Reading the interface between a minibinder and an N-acetyltransferase

The surface we are looking at has two parts: a helix that presents nonpolar side chains beside charged ones, and a nearby loop with an arginine and a glycine. It belongs to an N-acetyltransferase from Saccharibacillus, and the binder covering it is a helical miniprotein of 85 residues.

Here is the target: MANIEQQEQSFVMTEDGKEVGKVTYMPREDGVWMIDHTFVAESMRGQHAGEKLVGKVVEAARENGVKIDPVCPFAAALFERKEEYNDVWQRD

And here is the starting binder: SLERYLEIFENGKFSADFQIGFVENIAGLINEKNIDRVYEVFYNASESEKDKKIIKELFERLKEDGLTPEQRKKVAEEFYKKYFE

Every structure and binding effect described here is computed, not measured.

On the target, the helical patch runs from P73 to R81 and the loop from R45 to H48. The binder's first two helices face the patch, while its second and fifth reach the loop. We compare each variant with the working design, meaning the best so far, and keep its mutations only if it ranks higher.

Variant 1. We begin with N25D in the binder's second helix, where the asparagine rests against target R81. Predicted affinity is about the same, so the starting design stays. The aspartate forms a salt bridge with R81, but that brings no evident benefit in this setting.

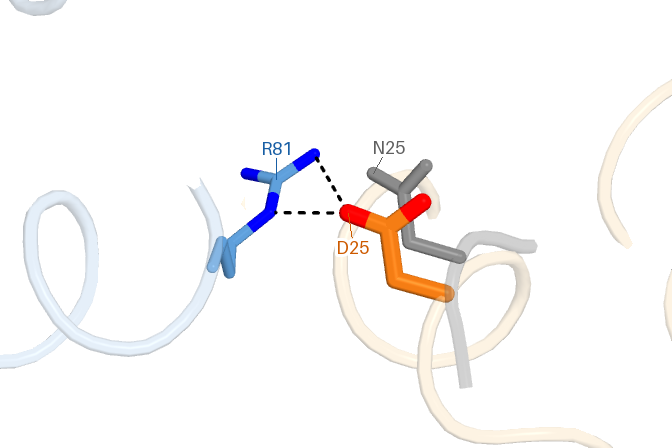
N25D beside target R81, with the old side chain in gray, the new one in orange and the target's residues in blue. These views use one predicted model apiece and draw its polar contacts as dashes; the text goes by what most predictions agree on, which may be fewer bonds.

Variant 2. D17E lengthens a second-helix side chain that touches target R45 and G46 and hydrogen-bonds to the G46 backbone. The variant comes out far behind in the prediction. The binder can no longer be placed reliably. Since the charge is unchanged, the extra methylene probably spoils a close fit to the loop.

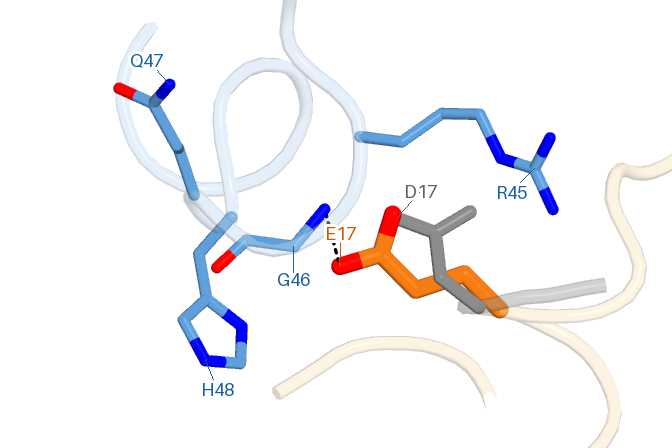
D17E with target R45, G46, Q47 and H48.

Variant 3. F22T, also in the second helix, replaces a ring lying against target A77 and R81. Predicted affinity is higher, and this becomes the working design. The threonine only grazes R81, but binder F18 now reaches that arginine, binder Y5 hydrogen-bonds to its backbone, and binder Y80 hydrogen-bonds to target H48. Removing bulk may let the surrounding residues settle closer.

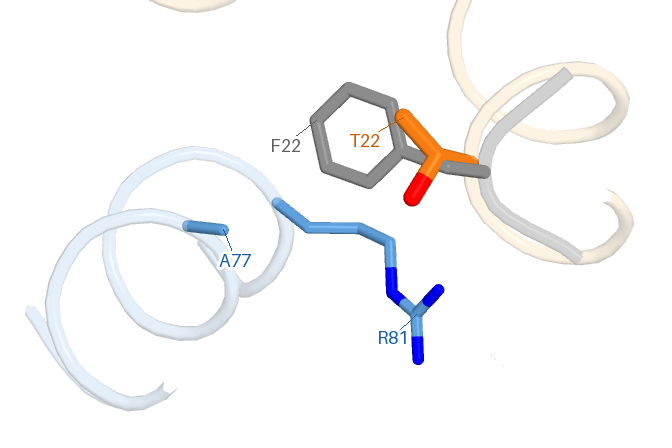
F22T with target A77 and R81.

Variant 4. Now we take Y5S, F14L and F18V together. Binder Y5, in the first helix, touches target E80 and R81 and hydrogen-bonds to their backbones. Binder F14, in a loop, covers target P73 and A77, while F18, in the second helix, meets target F74, A77, L78 and R81. The prediction puts this combination far behind. No dependable binding arrangement emerges, plausibly because so much aromatic surface is gone, though we cannot blame any one mutation.

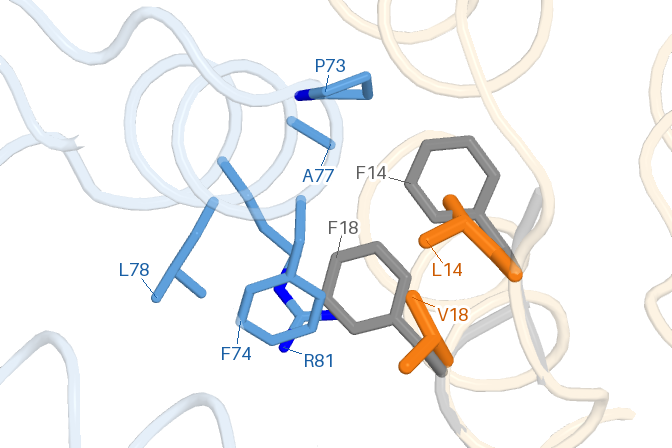
F18V and F14L laid onto the earlier design's pose, with target P73, F74, A77, L78 and R81.

Variant 5. F18I changes only the ring that meets target F74, A77, L78 and R81. Predicted affinity is much lower, and the binder's position becomes uncertain. Isoleucine is still hydrophobic, so its shorter shape, branched near the backbone, is the likely difficulty.

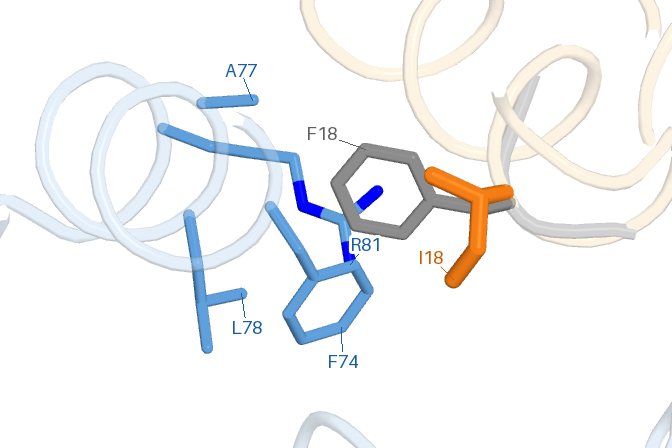
F18I laid onto the earlier design's pose, with target F74, A77, L78 and R81.

Variant 6. In the first helix, I8L swaps in an isomer of the side chain contacting target P73, A76 and A77. This one falls far behind in the prediction, with no convincing complex. Moving the branch point may be enough to upset the packing against these small residues.

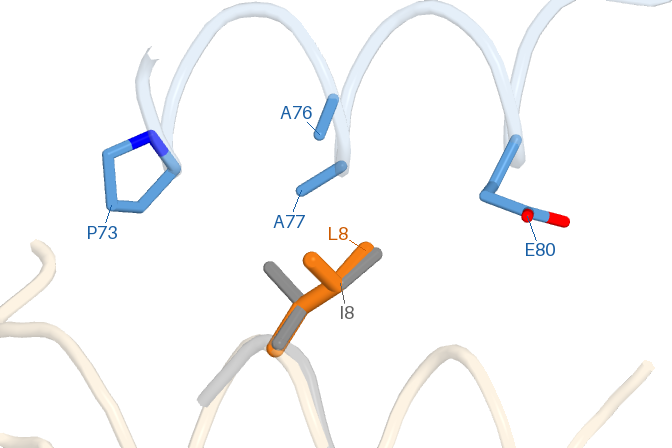
I8L with target P73, A76, A77 and E80.

Variant 7. F84L takes us to the fifth helix, where the phenylalanine leans on target R45 and G46. Predicted affinity drops sharply. There are no trustworthy new contacts to inspect, but a flat ring may cover an arginine and a glycine better than leucine can.

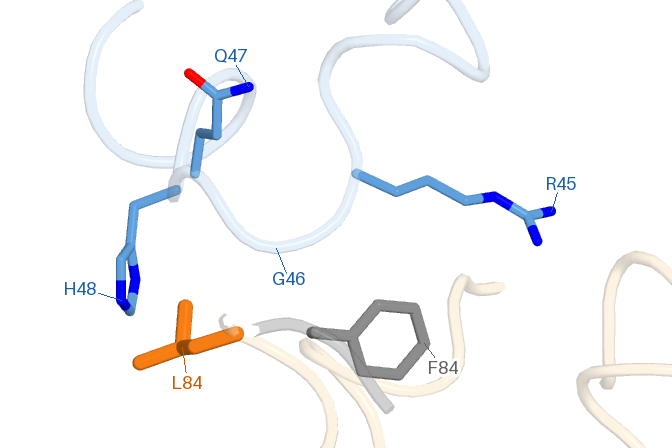
F84L with target R45, G46, Q47 and H48.

Variant 8. F84V puts valine in place of that same ring over target R45 and G46. It also comes out far behind in the prediction, without a settled placement. Hydrophobic character alone seems insufficient here.

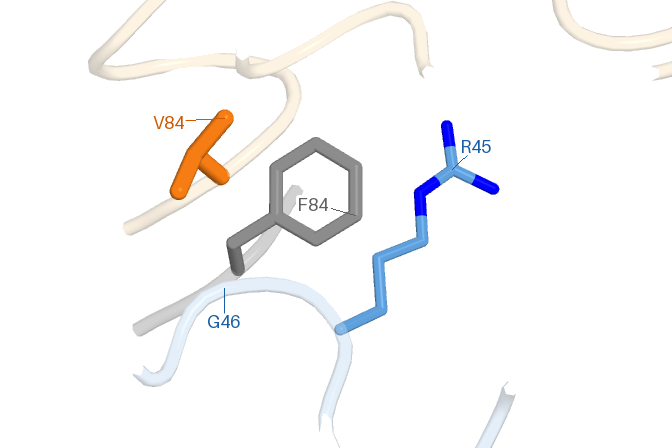
F84V with target R45 and G46.

Variant 9. F9V alters a first-helix residue that only brushes target A77. Predicted affinity is lower, so F9 stays. The valine makes no lasting target contact, and although binder T22 gains a hydrogen bond to target R81, binder I8 loses touch with target P73. Perhaps the ring helps position its neighbors from within the binder.

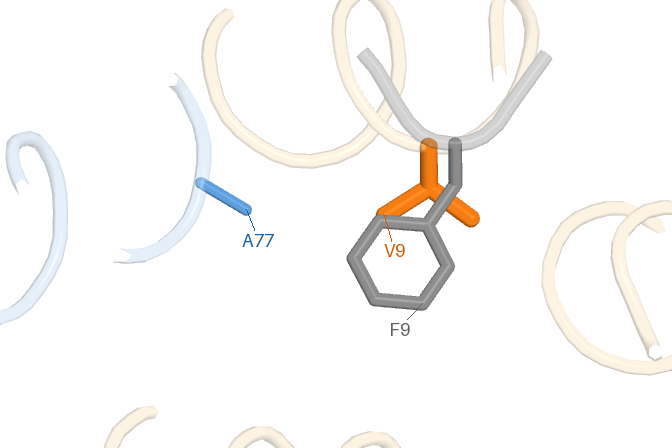
F9V with target A77.

Variant 10. We return to N25D, with the asparagine still against target R81 but F22T now in place. This time the variant comes out ahead in the prediction, and we keep it. The salt bridge to R81 forms again. The backgrounds differ only at binder position 22, so the smaller neighbor may let the charges pair more favorably.

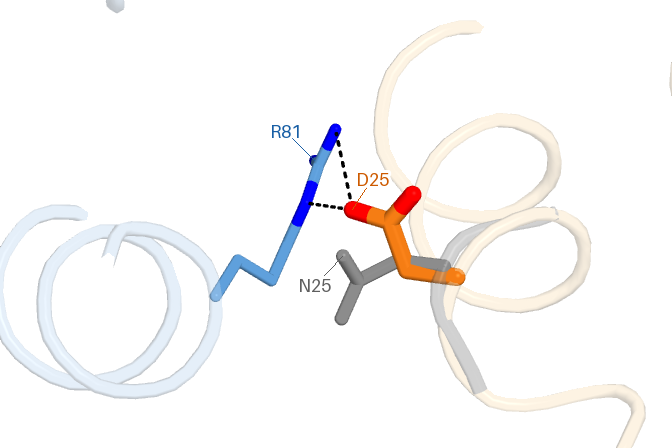
N25D with target R81.

Variant 11. F18I now appears alongside binder D25, again replacing the ring against target F74, A77, L78 and R81. Once more, predicted affinity is far lower. The docking is unresolved, suggesting that the added salt bridge cannot make up for a poor fit here.

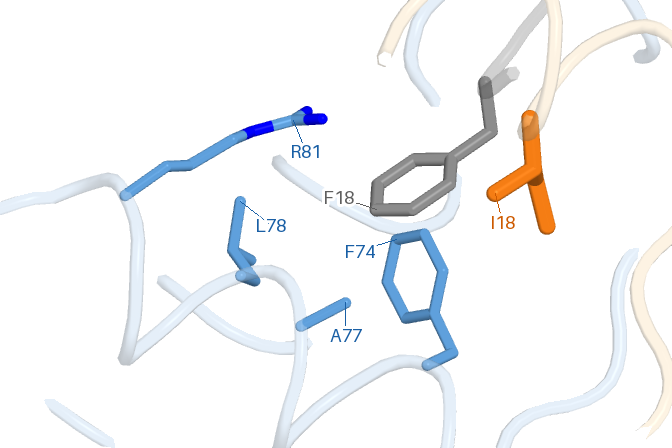
F18I superimposed on the earlier design's pose, with target F74, A77, L78 and R81.

Variant 12. Y5L, F84Y and E85Q arrive together. Binder Y5 touches target E80 and R81 and hydrogen-bonds to their backbones, F84 covers target R45 and G46, and the binder's terminal E85 has no consistent partner. Predicted affinity is higher, and all three enter the working design. L5 now meets target A77, Y84 preserves the loop contacts, and Q85 stays unengaged. The backbones of binder S1 and F18 gain hydrogen bonds to target E80 and R81 respectively, and binder D25 settles against R81. Meanwhile, target E80 loses its salt bridge with binder R4 and its contact with I8, and target R45 loses its bridge with binder D51. The interface appears to readjust, and no single mutation can take the credit.

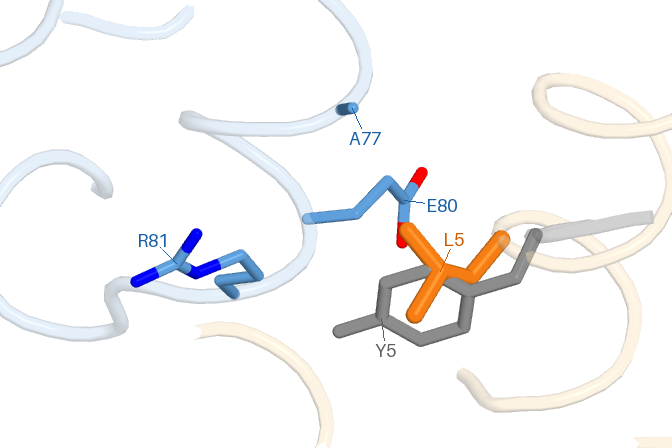
Y5L with target A77, E80 and R81.

Variant 13. G12A adds a methyl group to a binder loop residue with no stable target contact. The prediction puts it ahead, so it carries forward. The alanine rests on target P73, probably extending the nonpolar contact, and it may also stiffen the loop.

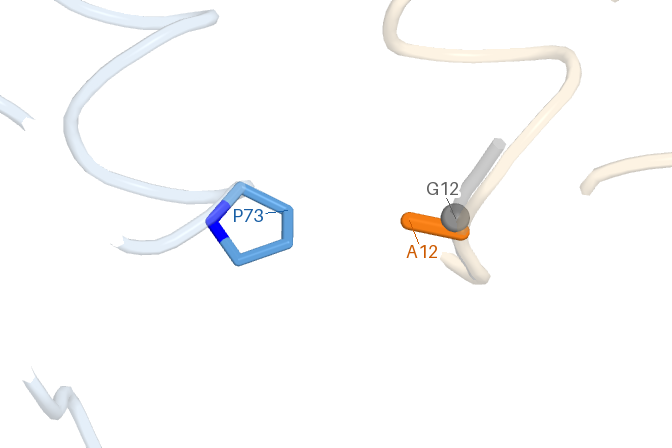
G12A with target P73.

Variant 14. F18N puts a polar amide where the ring contacts target F74, A77, L78 and R81. Predicted affinity is lower, and F18 stays. The asparagine retains the F74 contact and the hydrogen bond from its own backbone to R81, but the other packing disappears, which likely explains the cost. Unlike isoleucine, it leaves a defined complex, though in a different background.

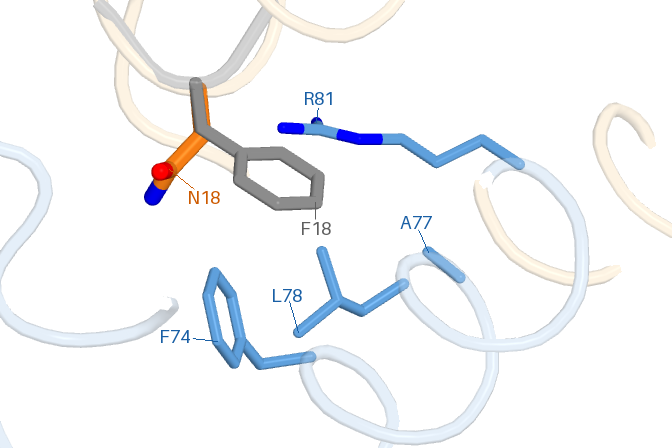
F18N with target F74, A77, L78 and R81.

Variant 15. S1K changes the binder's first residue, whose backbone hydrogen-bonds to target E80. The two designs come out roughly level in the prediction, so we keep serine. The lysine only skims E80 and that bond is lost, while the backbone of binder G21 gains one to target R81. These changes may offset each other.

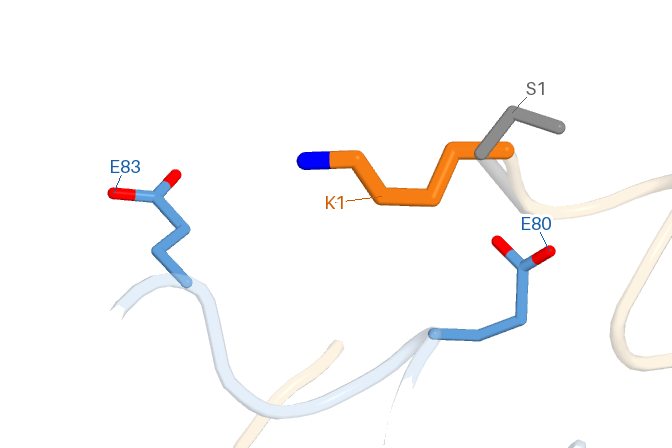
S1K with target E80 and E83.

Variant 16. D17Y replaces the aspartate that sits against target R45 and G46 and bonds to the G46 backbone. Predicted affinity is much lower. The tyrosine touches target G46 and H48 and hydrogen-bonds to the backbone and side chain of H48. However, binder Y80 loses its hold on G46, and binder Y84 leaves R45. The larger residue seems to make its contacts at its neighbors' expense.

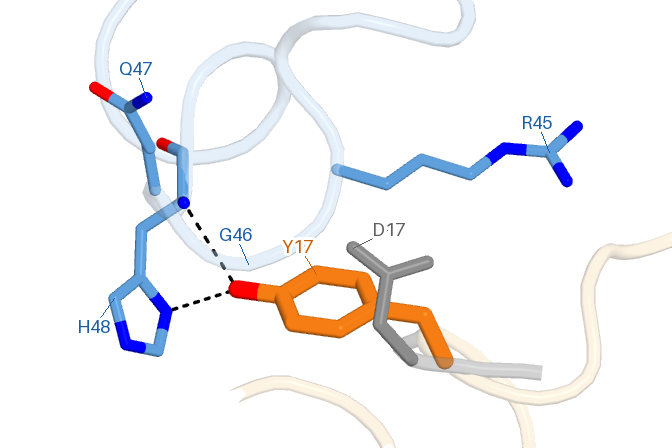
D17Y with target R45, G46, Q47 and H48.

Variant 17. D25L exchanges the aspartate that touches and salt-bridges target R81 for a nonpolar residue. It lands far behind in the prediction. Leucine still touches R81 but cannot pair with its charge, which suggests that the salt bridge matters once binder T22 is present.

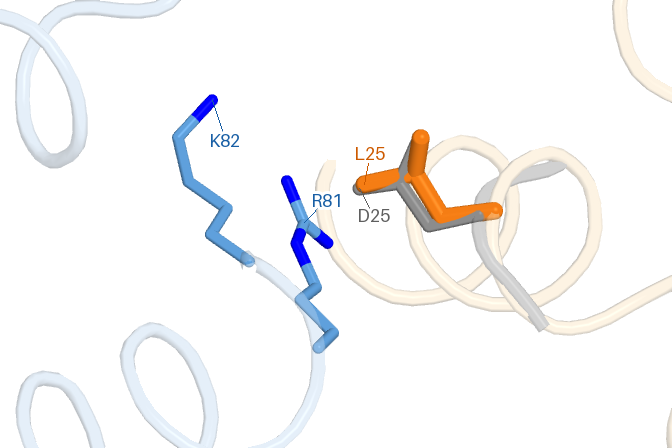
D25L with target R81 and K82.

The best design overall is variant 13, carrying Y5L, G12A, F22T, N25D, F84Y and E85Q. It comes out far ahead of the start in the prediction, and its interface is modelled with confidence.

Here is its sequence: SLERLLEIFENAKFSADFQIGTVEDIAGLINEKNIDRVYEVFYNASESEKDKKIIKELFERLKEDGLTPEQRKKVAEEFYKKYYQ

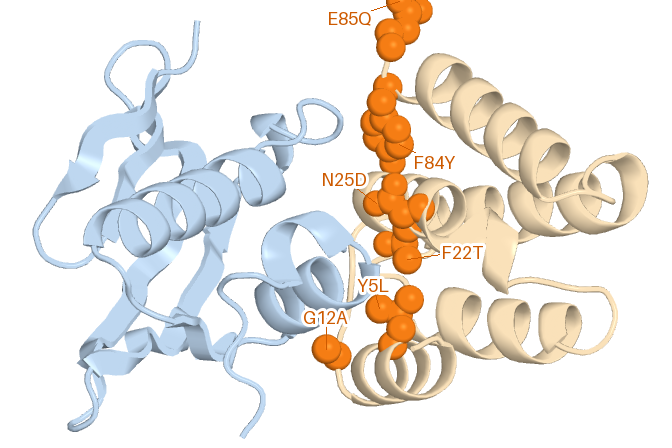
The whole final complex, with the target in pale blue, the binder in pale orange and the side chains that differ from the start as orange spheres.

So what does this target want from a binder? Over its nonpolar helical patch, the predictions favor specific shapes: phenylalanine at binder position 18, isoleucine at 8 and alanine at 12, with F9 in apparent support. Binder L5 and F14 also cover this patch, though neither position is varied alone. At target R81, they favor a small threonine at binder position 22 together with a negative charge at 25.

At the target's R45 and G46 loop, the predictions favor a short aspartate at binder position 17 and an aromatic ring at 84, with binder E47 and Y80 supplying further polar contacts. On the binder, they argue against lengthening residue 17, making 25 nonpolar, shifting the branch at 8, or trading the rings at 9, 18 and 84 for smaller side chains, even hydrophobic ones.